# Mutating an antibody Fv against a LysM domain-containing protein

The target is a LysM domain-containing protein from Micrococcales, possibly a single domain of it. Its binding site spans helices and loops, with aromatic side chains and prolines alongside charged residues.

Target sequence: MHPPAPVARLVTGPSAPASTEVVVHRGDSLWTIARRDLGPGATDTEVAAAWPHWYAANRDVIGPDPDLLRPGQRLRAPVGAHP

Starting antibody Fv: VH: DVQLQESGPSLVKPSQTLSLTCSVTGDSITSGFWSWIRKFPGNRLEYMGYVYEEAGPLYNPSLKSRISITRDTSKNQYYLDLNSVTTEDTATYYCANDNRGYWGQGTLVTVSA VL: DIVLTQSPATLSVTPGNSVSLSCRASQSVVVMIHWYQQKSHESPRLLIKYADTLASGIPSRFSGSGSGTDFTLSINSVETEDFGMYFCQQLLGASYTFGGGTKLEIK

Predicted structure:
């Protein structure tokens, strides 16, 4: 089982802040956010490799515990870290 | 307070399956990372694998053919099965939520004839 | 697998002096490093989360730094209860690994 190639990051919008910003919703985790960003077909191994980059890119917003997301937080997608 | 407690046999014969239970109180195993780690004689730690929320278990590749980690959320317990053990599997086994620093006390399992 | 190399293997120190322990990763782990202390016959004790965050209940004489491949645990003014084994752990991806440890012992 492997994901579709991410189409080399089908990045249709070069405006990173608007097109790569994610608002945290109730029930979200960095795992679920990373999975949605990777798209359908992402494997658990790929998600496991991706979510830490979300934490590293947003540590100033999320704080010291990556498991404590709060609804309404705005997160930037990590740059160039997609598998 | 969150507490983890390992339980299971302290002695297992070679070729058998080692089965351990982690009982968790004070937090739900339905969220977060729940792991098995073992410490060999000589102070070497080996991460065995984990379960996380809706994801399937993820395993150390060196163990993938022999290991199973499962859970029963109604009992708030998760389990380790390690098949086909040898004397080299003799270790102290810990369950942990290592992201939050919760570890069980550890249980020594000896594999010998 | 990501290999973590800890150095030195053994560090002898007089109480009151400060020390630094090194952990180097074979590839970038961003900030995904925990540091643990383990004394004889005890479970590992989490000291530092995610490279530089002090875990709950840990004295402020402990600190962590680094990102990418090079990480350091520092202990300012070592106390007698600090002697024991110290491990780093990387938490990137599906396979978490531990370093081989540094033994901190009395000089």
């Amino acid at each position: 089982m492997h994901p579709p190639a991410p189409v080399a990051r089908l990045v249709t919008g070069p405006s990173a802040p608007a097109s790569t910003e994610v608002v945290v919703h109730r029930g979200d985790s960095l795992w679920t956010i990373a999975r949605r960003d990777l798209g359908p077909g992402a494997t658990d191994t790929e998600v496991a490799a991706a979510w830490p980059h979300w934490y590293a890119a947003n540590r100033d917003v999320i704080g010291p515990d990556p498991d404590l997301l709060r609804p309404g937080q705005r997160l930037r997608a990590p740059v160039g870290a997609h598998p | 307070d969150v507490q983890l407690q390992e339980s299971g046999p302290s002695l297992v014969k070679p070729s058998q399956t080692l089965s351990l239970t982690c009982s968790v109180t004070g937090d739900s195993i339905t969220s977060g990372f729940w792991s098995w780690i073992r410490k060999f004689p000589g102070n070497r730690l080996e991460y065995m694998g984990y379960v996380y929320e809706e994801a399937g278990p993820l395993y150390n590749p060196s163990l993938k053919s022999r290991i199973s980690i499962t859970r029963d959320t109604s009992k708030n317990q998760y389990y380790l099965d390690l098949n086909s053990v040898t004397t080299e599997d003799t270790a102290t086994y810990y369950c942990a939520n290592d992201n939050r620093g919760y570890w069980g006390q550890g249980t020594l399992v000896t594999v010998s004839a | 697998d990501i290999v973590l190399t800890q150095s030195p293997a053994t560090l002898s120190v007089t109480p009151g002096n400060s020390v630094s322990l090194s952990c180097r990763a074979s590839q970038s782990v961003v900030v995904m490093i925990h540091w643990y202390q383990q004394k004889s016959h005890e479970s590992p004790r989490l000291l530092i989360k995610y490279a530089d965050t002090l875990a709950s209940g840990i004295p402020s004489r402990f600190s962590g730094s680094g990102s990418g491949t090079d990480f350091t645990l520092s202990i300012n003014s070592v106390e007698t209860e600090d002697f024991g084994m110290y491990f780093c752990q990387q938490l990137l991806g599906a396979s978490y690994t531990f370093g081989g440890g540094t033994k901190l012992e009395i000089k």

Numbering is sequential along each chain shown. The prefixes H: and L: mark the binder's heavy and light chains, and residues without a prefix belong to the target. The site's helices supply W31, W51, P52, H53 and A56, as well as the charged R35, D44 and R59, while a loop adds the acidic D65 and D67.

All structures and binding outcomes here are computational estimates, with no measurements behind them. Each step mutates the working design, the best so far, and is compared with it.

## Step 1: V to I at position L:30

What does one extra carbon in CDR-L1 do?

Predicted affinity increases, and the mutation is kept. L:V30 rests against A56, whereas L:I30 reaches both A56 and H53. The longer hydrophobic side chain probably covers this helical surface more fully. Elsewhere, W31 trades its contact with H:F33 for one with H:L58.

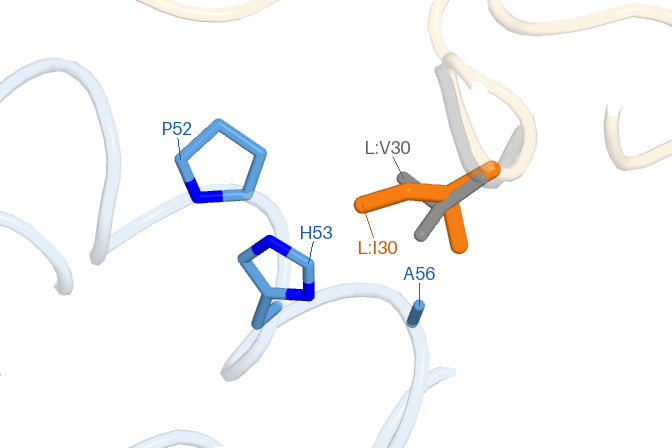
V to I at position L:30, with the old side chain in gray, the new one in orange and target P52, H53 and A56 in blue. Here and below, any dashes link polar atoms that lie close in one sampled model; a bond that most other predictions lack is treated as absent in the text.

## Step 2: F to H at position H:33 and N to L at position H:99

How does the complex respond to a more polar ring in CDR-H1 and a hydrophobic residue in CDR-H3?

The pair is predicted to stabilize the complex, and both enter the working design. The direct contacts do not explain why: H:H33 loses the phenylalanine's packing against W51, and H:L99 only grazes D67, to which the asparagine hydrogen-bonds. The benefit may be indirect. H:Y52 gains a hydrogen bond to D67, H:E54 forms a salt bridge with R35, and the backbones of L:G93 and A48 become hydrogen-bonded. Neither mutation can be credited alone.

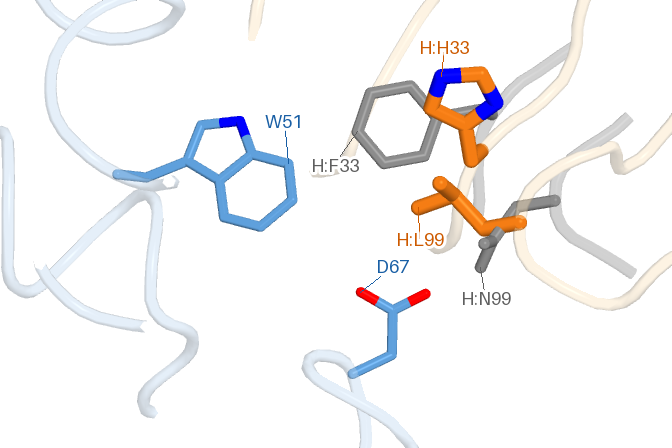
F to H at position H:33 and N to L at position H:99, with target W51 and D67.

## Step 3: E to F at position H:54 and G to S at position H:56

What follows when CDR-H2 takes on an aromatic ring and a hydroxyl?

Predicted affinity is far lower, so both are discarded. H:F54 cannot replace the glutamate's salt bridge to R35 and finds no lasting partner. H:S56 retains the backbone hydrogen bond to D44 and adds another through its side chain, but L:G93 loses its bond to A48. The broken interactions plausibly outweigh the new one.

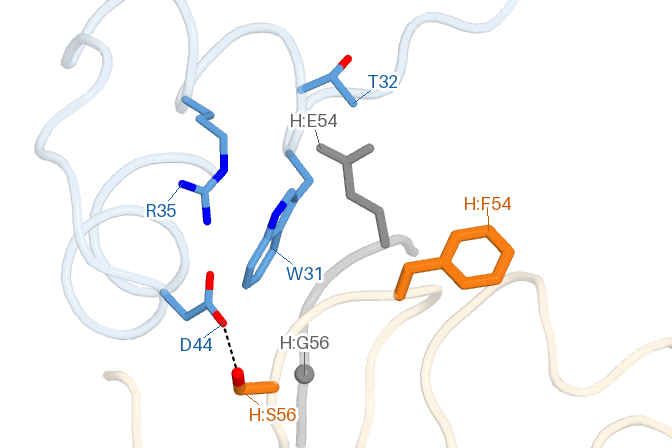
E to F at position H:54 and G to S at position H:56, with target W31, T32, R35 and D44.

## Step 4: Y to K at position H:52 and I to L at position L:30

What happens with lysine in CDR-H2 and leucine in CDR-L1?

Predicted affinity is about the same, and the working design stands. H:Y52 lies against W31, W51 and D67 and hydrogen-bonds to the last, while H:K52 keeps only W31. L:L30 retains P52 and H53 and adds A56. Meanwhile, H:E54 exchanges its R35 salt bridge for a hydrogen bond to S29, H:A55 meets D44, and the bond between L:G93 and A48 disappears. Gains and losses may roughly cancel.

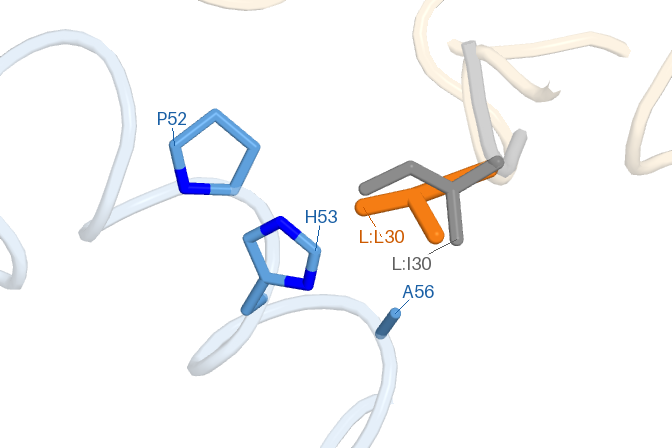
I to L at position L:30, with target P52, H53 and A56.

## Step 5: R to I at position H:100 and T to A at position L:53

How does the binder fare with nonpolar replacements in CDR-H3 and CDR-L2?

The predicted effect is negative, and neither is kept. H:R100 forms a salt bridge with D65, but H:I100 has no consistent target contact. L:A53 touches P64 yet lacks the hydroxyl that bonds threonine to R59. The bridge between H:E54 and R35 also goes. These charged target residues seem to prefer polar partners, although each mutation's share is unknown.

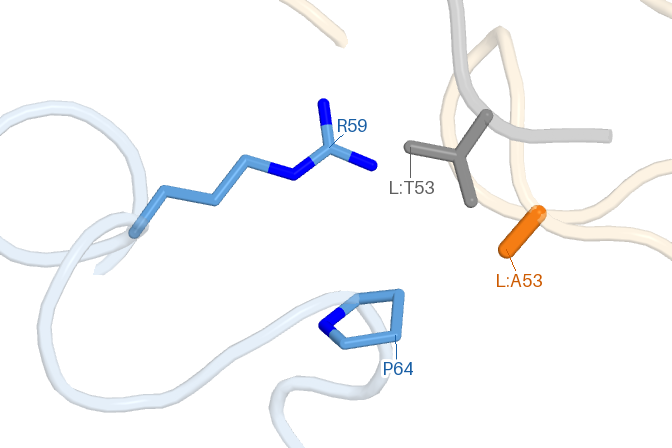
T to A at position L:53, with target R59 and P64.

## Step 6: K to L at position L:49 and L to H at position L:92

What comes of pairing a framework leucine with a histidine in CDR-L3?

Predicted affinity decreases sharply, and the pair is dropped. Position L:49 stays marginal, brushing R59 instead of P64. L:H92 gives up the leucine's contact with P52 to pack against and hydrogen-bond with target H53, and the binder shifts on the target. H:H33 gains W51 and D67, but CDR-H2 loses its polar links to D67, R35 and D44. The new hydrogen bonds apparently fail to compensate for this rearrangement.

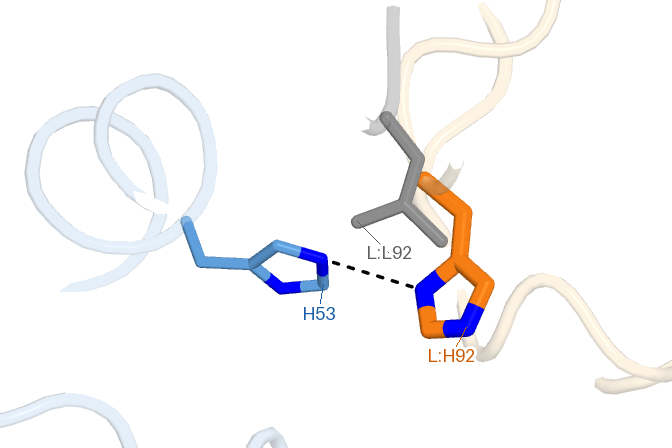
L to H at position L:92 beside target H53, with the old binder laid onto the new pose.

## Step 7: R to Y at position H:100 and K to I at position L:49

What if two basic residues, in CDR-H3 and the light framework, become neutral?

This is predicted to destabilize the complex greatly, so the working design is unchanged. Beforehand, H:R100 pairs with D65 and L:K49 skims P64. Afterwards the binder cannot be placed reliably, leaving the new contacts unknown. Removing positive charge near the acidic loop is one possible cause.

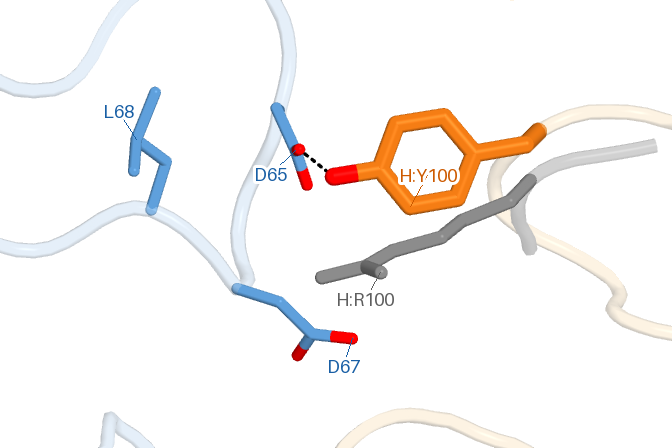
R to Y at position H:100, with target D65, D67 and L68.

## Step 8: I to V at position L:30

How does the original CDR-L1 valine compare now that the heavy chain has changed?

Predicted affinity is lower, so isoleucine stays. L:I30 here contacts P52 and H53, while valine reaches only A56. Both isoleucine and the leucine of step 4 reach H53, suggesting that this patch rewards an aliphatic side chain larger than valine.

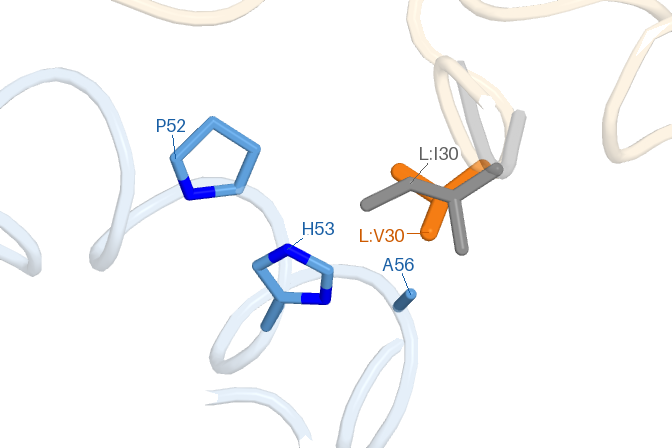
I to V at position L:30, with target P52, H53 and A56.

## Step 9: D to N at position H:98 and L to I at position L:92

What results from neutralizing an acid in CDR-H3 and moving a side-chain branch in CDR-L3?

Predicted affinity is higher, and both mutations are carried forward. Position H:98 has no persistent target contact in either form, and L:I92 sits against P52 as leucine does. Elsewhere, H:H33 gains packing against W51 and L:A94 leaves T45. A subtle adjustment of the loops is possible, but the contacts settle neither the cause nor which mutation matters.

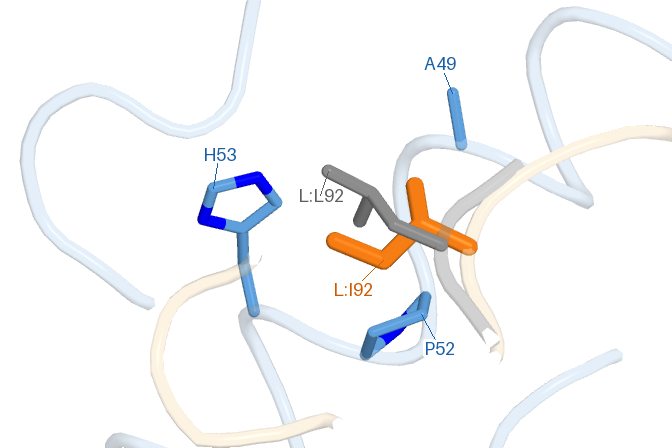
L to I at position L:92, with target A49, P52 and H53.

## Step 10: G to S at position H:56

What does this CDR-H2 serine do alone?

The predicted effect is neutral, and glycine remains. Both residues bond to D44 through the backbone, which presumably explains the tolerance. This points to phenylalanine at H:54 as the likelier problem in step 3, though the working design has changed since.

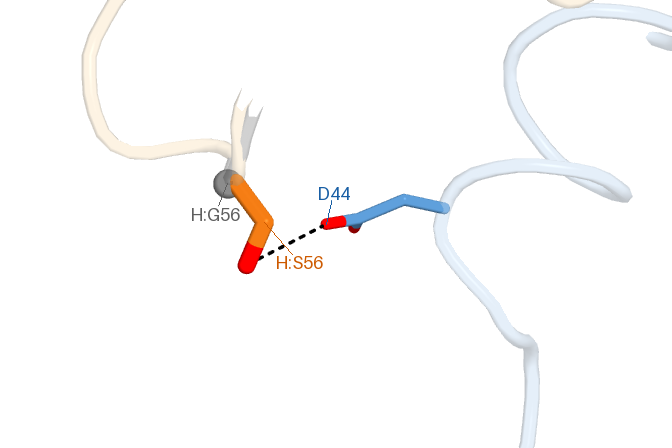
G to S at position H:56, with target D44.

## Step 11: E to S at position H:53 and G to S at position H:56

How do two serines in CDR-H2 behave together?

Predicted affinity hardly moves, and neither is adopted. H:E53 only brushes S29, H:S53 has no regular partner, and H:S56 preserves the backbone bond to D44. New packing of H:E54 against W31 and T32, and of H:A55 against D44, brings no evident benefit.

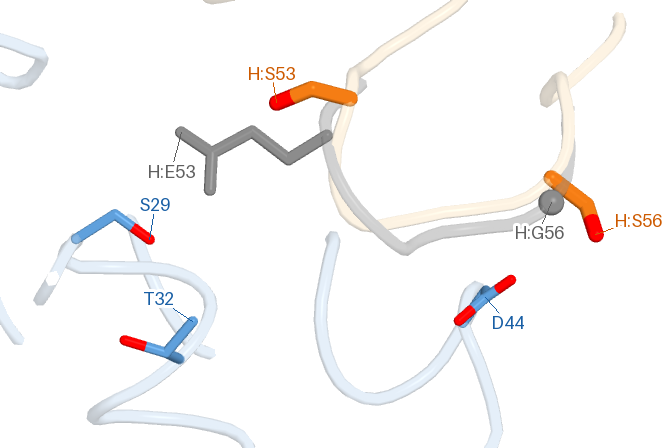
E to S at position H:53 and G to S at position H:56, with target S29, T32 and D44.

## Step 12: E to S at position H:53

And if only the glutamate changes?

Predicted affinity is essentially unchanged, so H:E53 stays. The faint S29 contact vanishes, and H:E54 and H:A55 gain the same packing as in step 11. That rearrangement therefore seems to come from H:S53, and extra contacts need not raise predicted affinity.

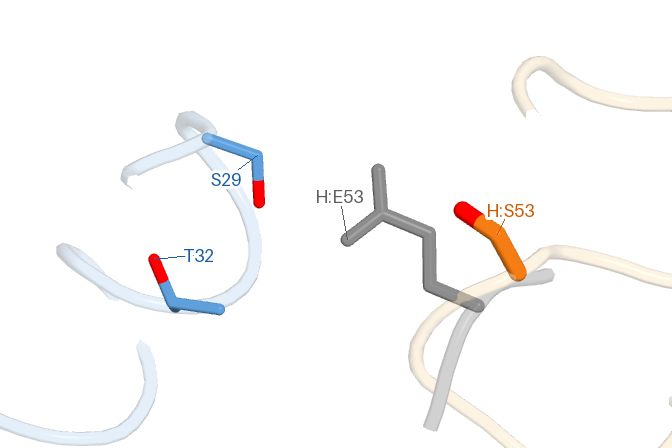
E to S at position H:53, with target S29 and T32.

## Step 13: G to S at position L:93

What happens when serine replaces a glycine in CDR-L3?

The predicted effect is strongly negative, and the mutation is rejected. L:G93 makes a main-chain hydrogen bond with the backbone of A48, whereas L:S93 holds no steady contact. A new salt bridge from H:R100 to D67 does not compensate. Glycine probably permits a close approach or backbone shape that serine hinders.

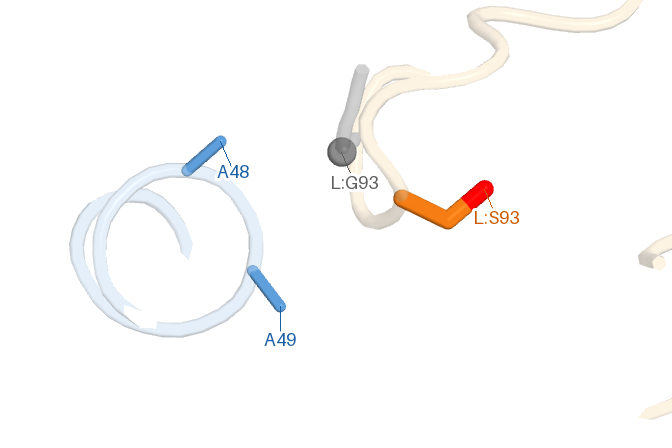
G to S at position L:93, with target A48 and A49.

## Step 14: G to A at position L:93

How does a simple methyl group fare there?

Alanine is also predicted to destabilize the complex severely, and glycine is retained. Again the A48 bond is lost while H:R100 gains D67. Since alanine has no hydroxyl, the difficulty appears to lie in having even a small side chain, in contrast to H:56.

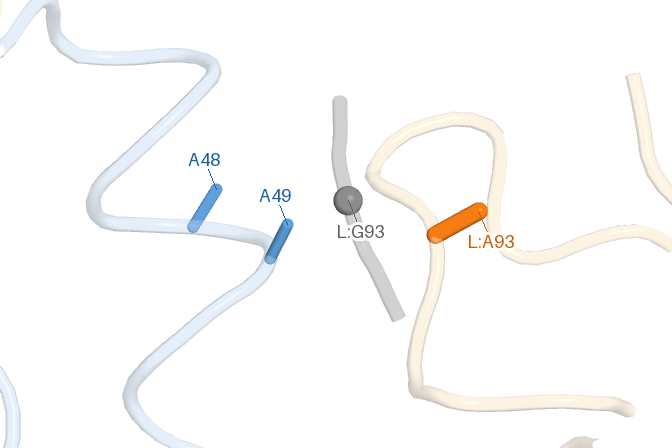
G to A at position L:93, with target A48 and A49.

## Step 15: G to S at position H:56 and I to L at position L:33

What does the CDR-H2 serine do alongside a leucine in CDR-L1?

Predicted affinity stays about level, and neither is kept. H:S56 maintains the backbone bond to D44, and neither residue at L:33 steadily engages the target, consistent with a largely undisturbed interface.

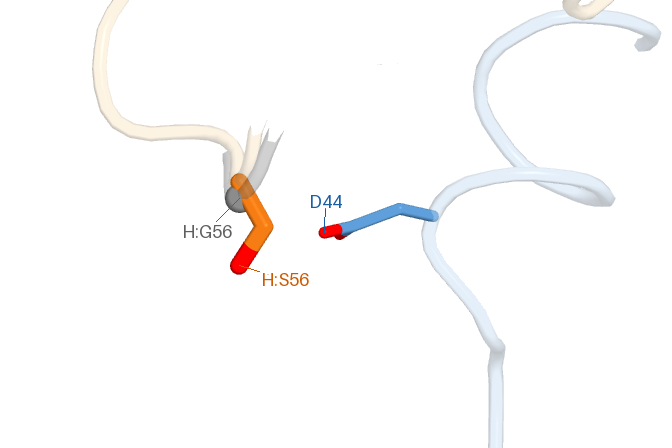
G to S at position H:56, with target D44.

## What this target wants from a binder

The best design comes from step 9, and its predicted affinity is far higher than that of the start. It carries H:H33, H:N98, H:L99, L:I30 and L:I92.

Final sequence: VH: DVQLQESGPSLVKPSQTLSLTCSVTGDSITSGHWSWIRKFPGNRLEYMGYVYEEAGPLYNPSLKSRISITRDTSKNQYYLDLNSVTTEDTATYYCANNLRGYWGQGTLVTVSA VL: DIVLTQSPATLSVTPGNSVSLSCRASQSVIVMIHWYQQKSHESPRLLIKYADTLASGIPSRFSGSGSGTDFTLSINSVETEDFGMYFCQQLIGASYTFGGGTKLEIK

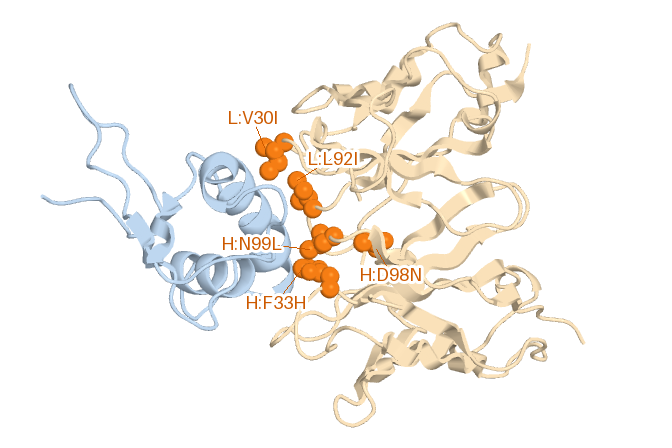
The final complex, with the target in pale blue, the binder in pale orange and side chains that differ from the start as orange spheres.

The predictions favor hydrophobic cover for the helices: L:I30 across P52, H53 and A56, L:I92 on P52, and L:M32 and H:L99 joining the ring of H:H33 on W51. H:Y52, H:A55 and H:L58 cover W31, while L:Y50 meets Y55 and P66. Among the retained mutations, only isoleucine at L:30 has a predicted benefit shown in isolation.

Around this packing, they favor complementary polar groups: basic H:R100 for D65, acidic H:E54 for R35, and acidic L:D52 with the hydroxyl of L:T53 for R59. That advice rests on modelled contacts and paired mutations. The evidence is more direct for glycine at L:93, whose backbone bonds to A48.

Serine is tolerated at H:53 and H:56. The predictions argue against adding a side chain at L:93, shortening L:30 to valine, and combinations that replace H:R100 or H:E54 with hydrophobic or aromatic residues or put histidine at L:92.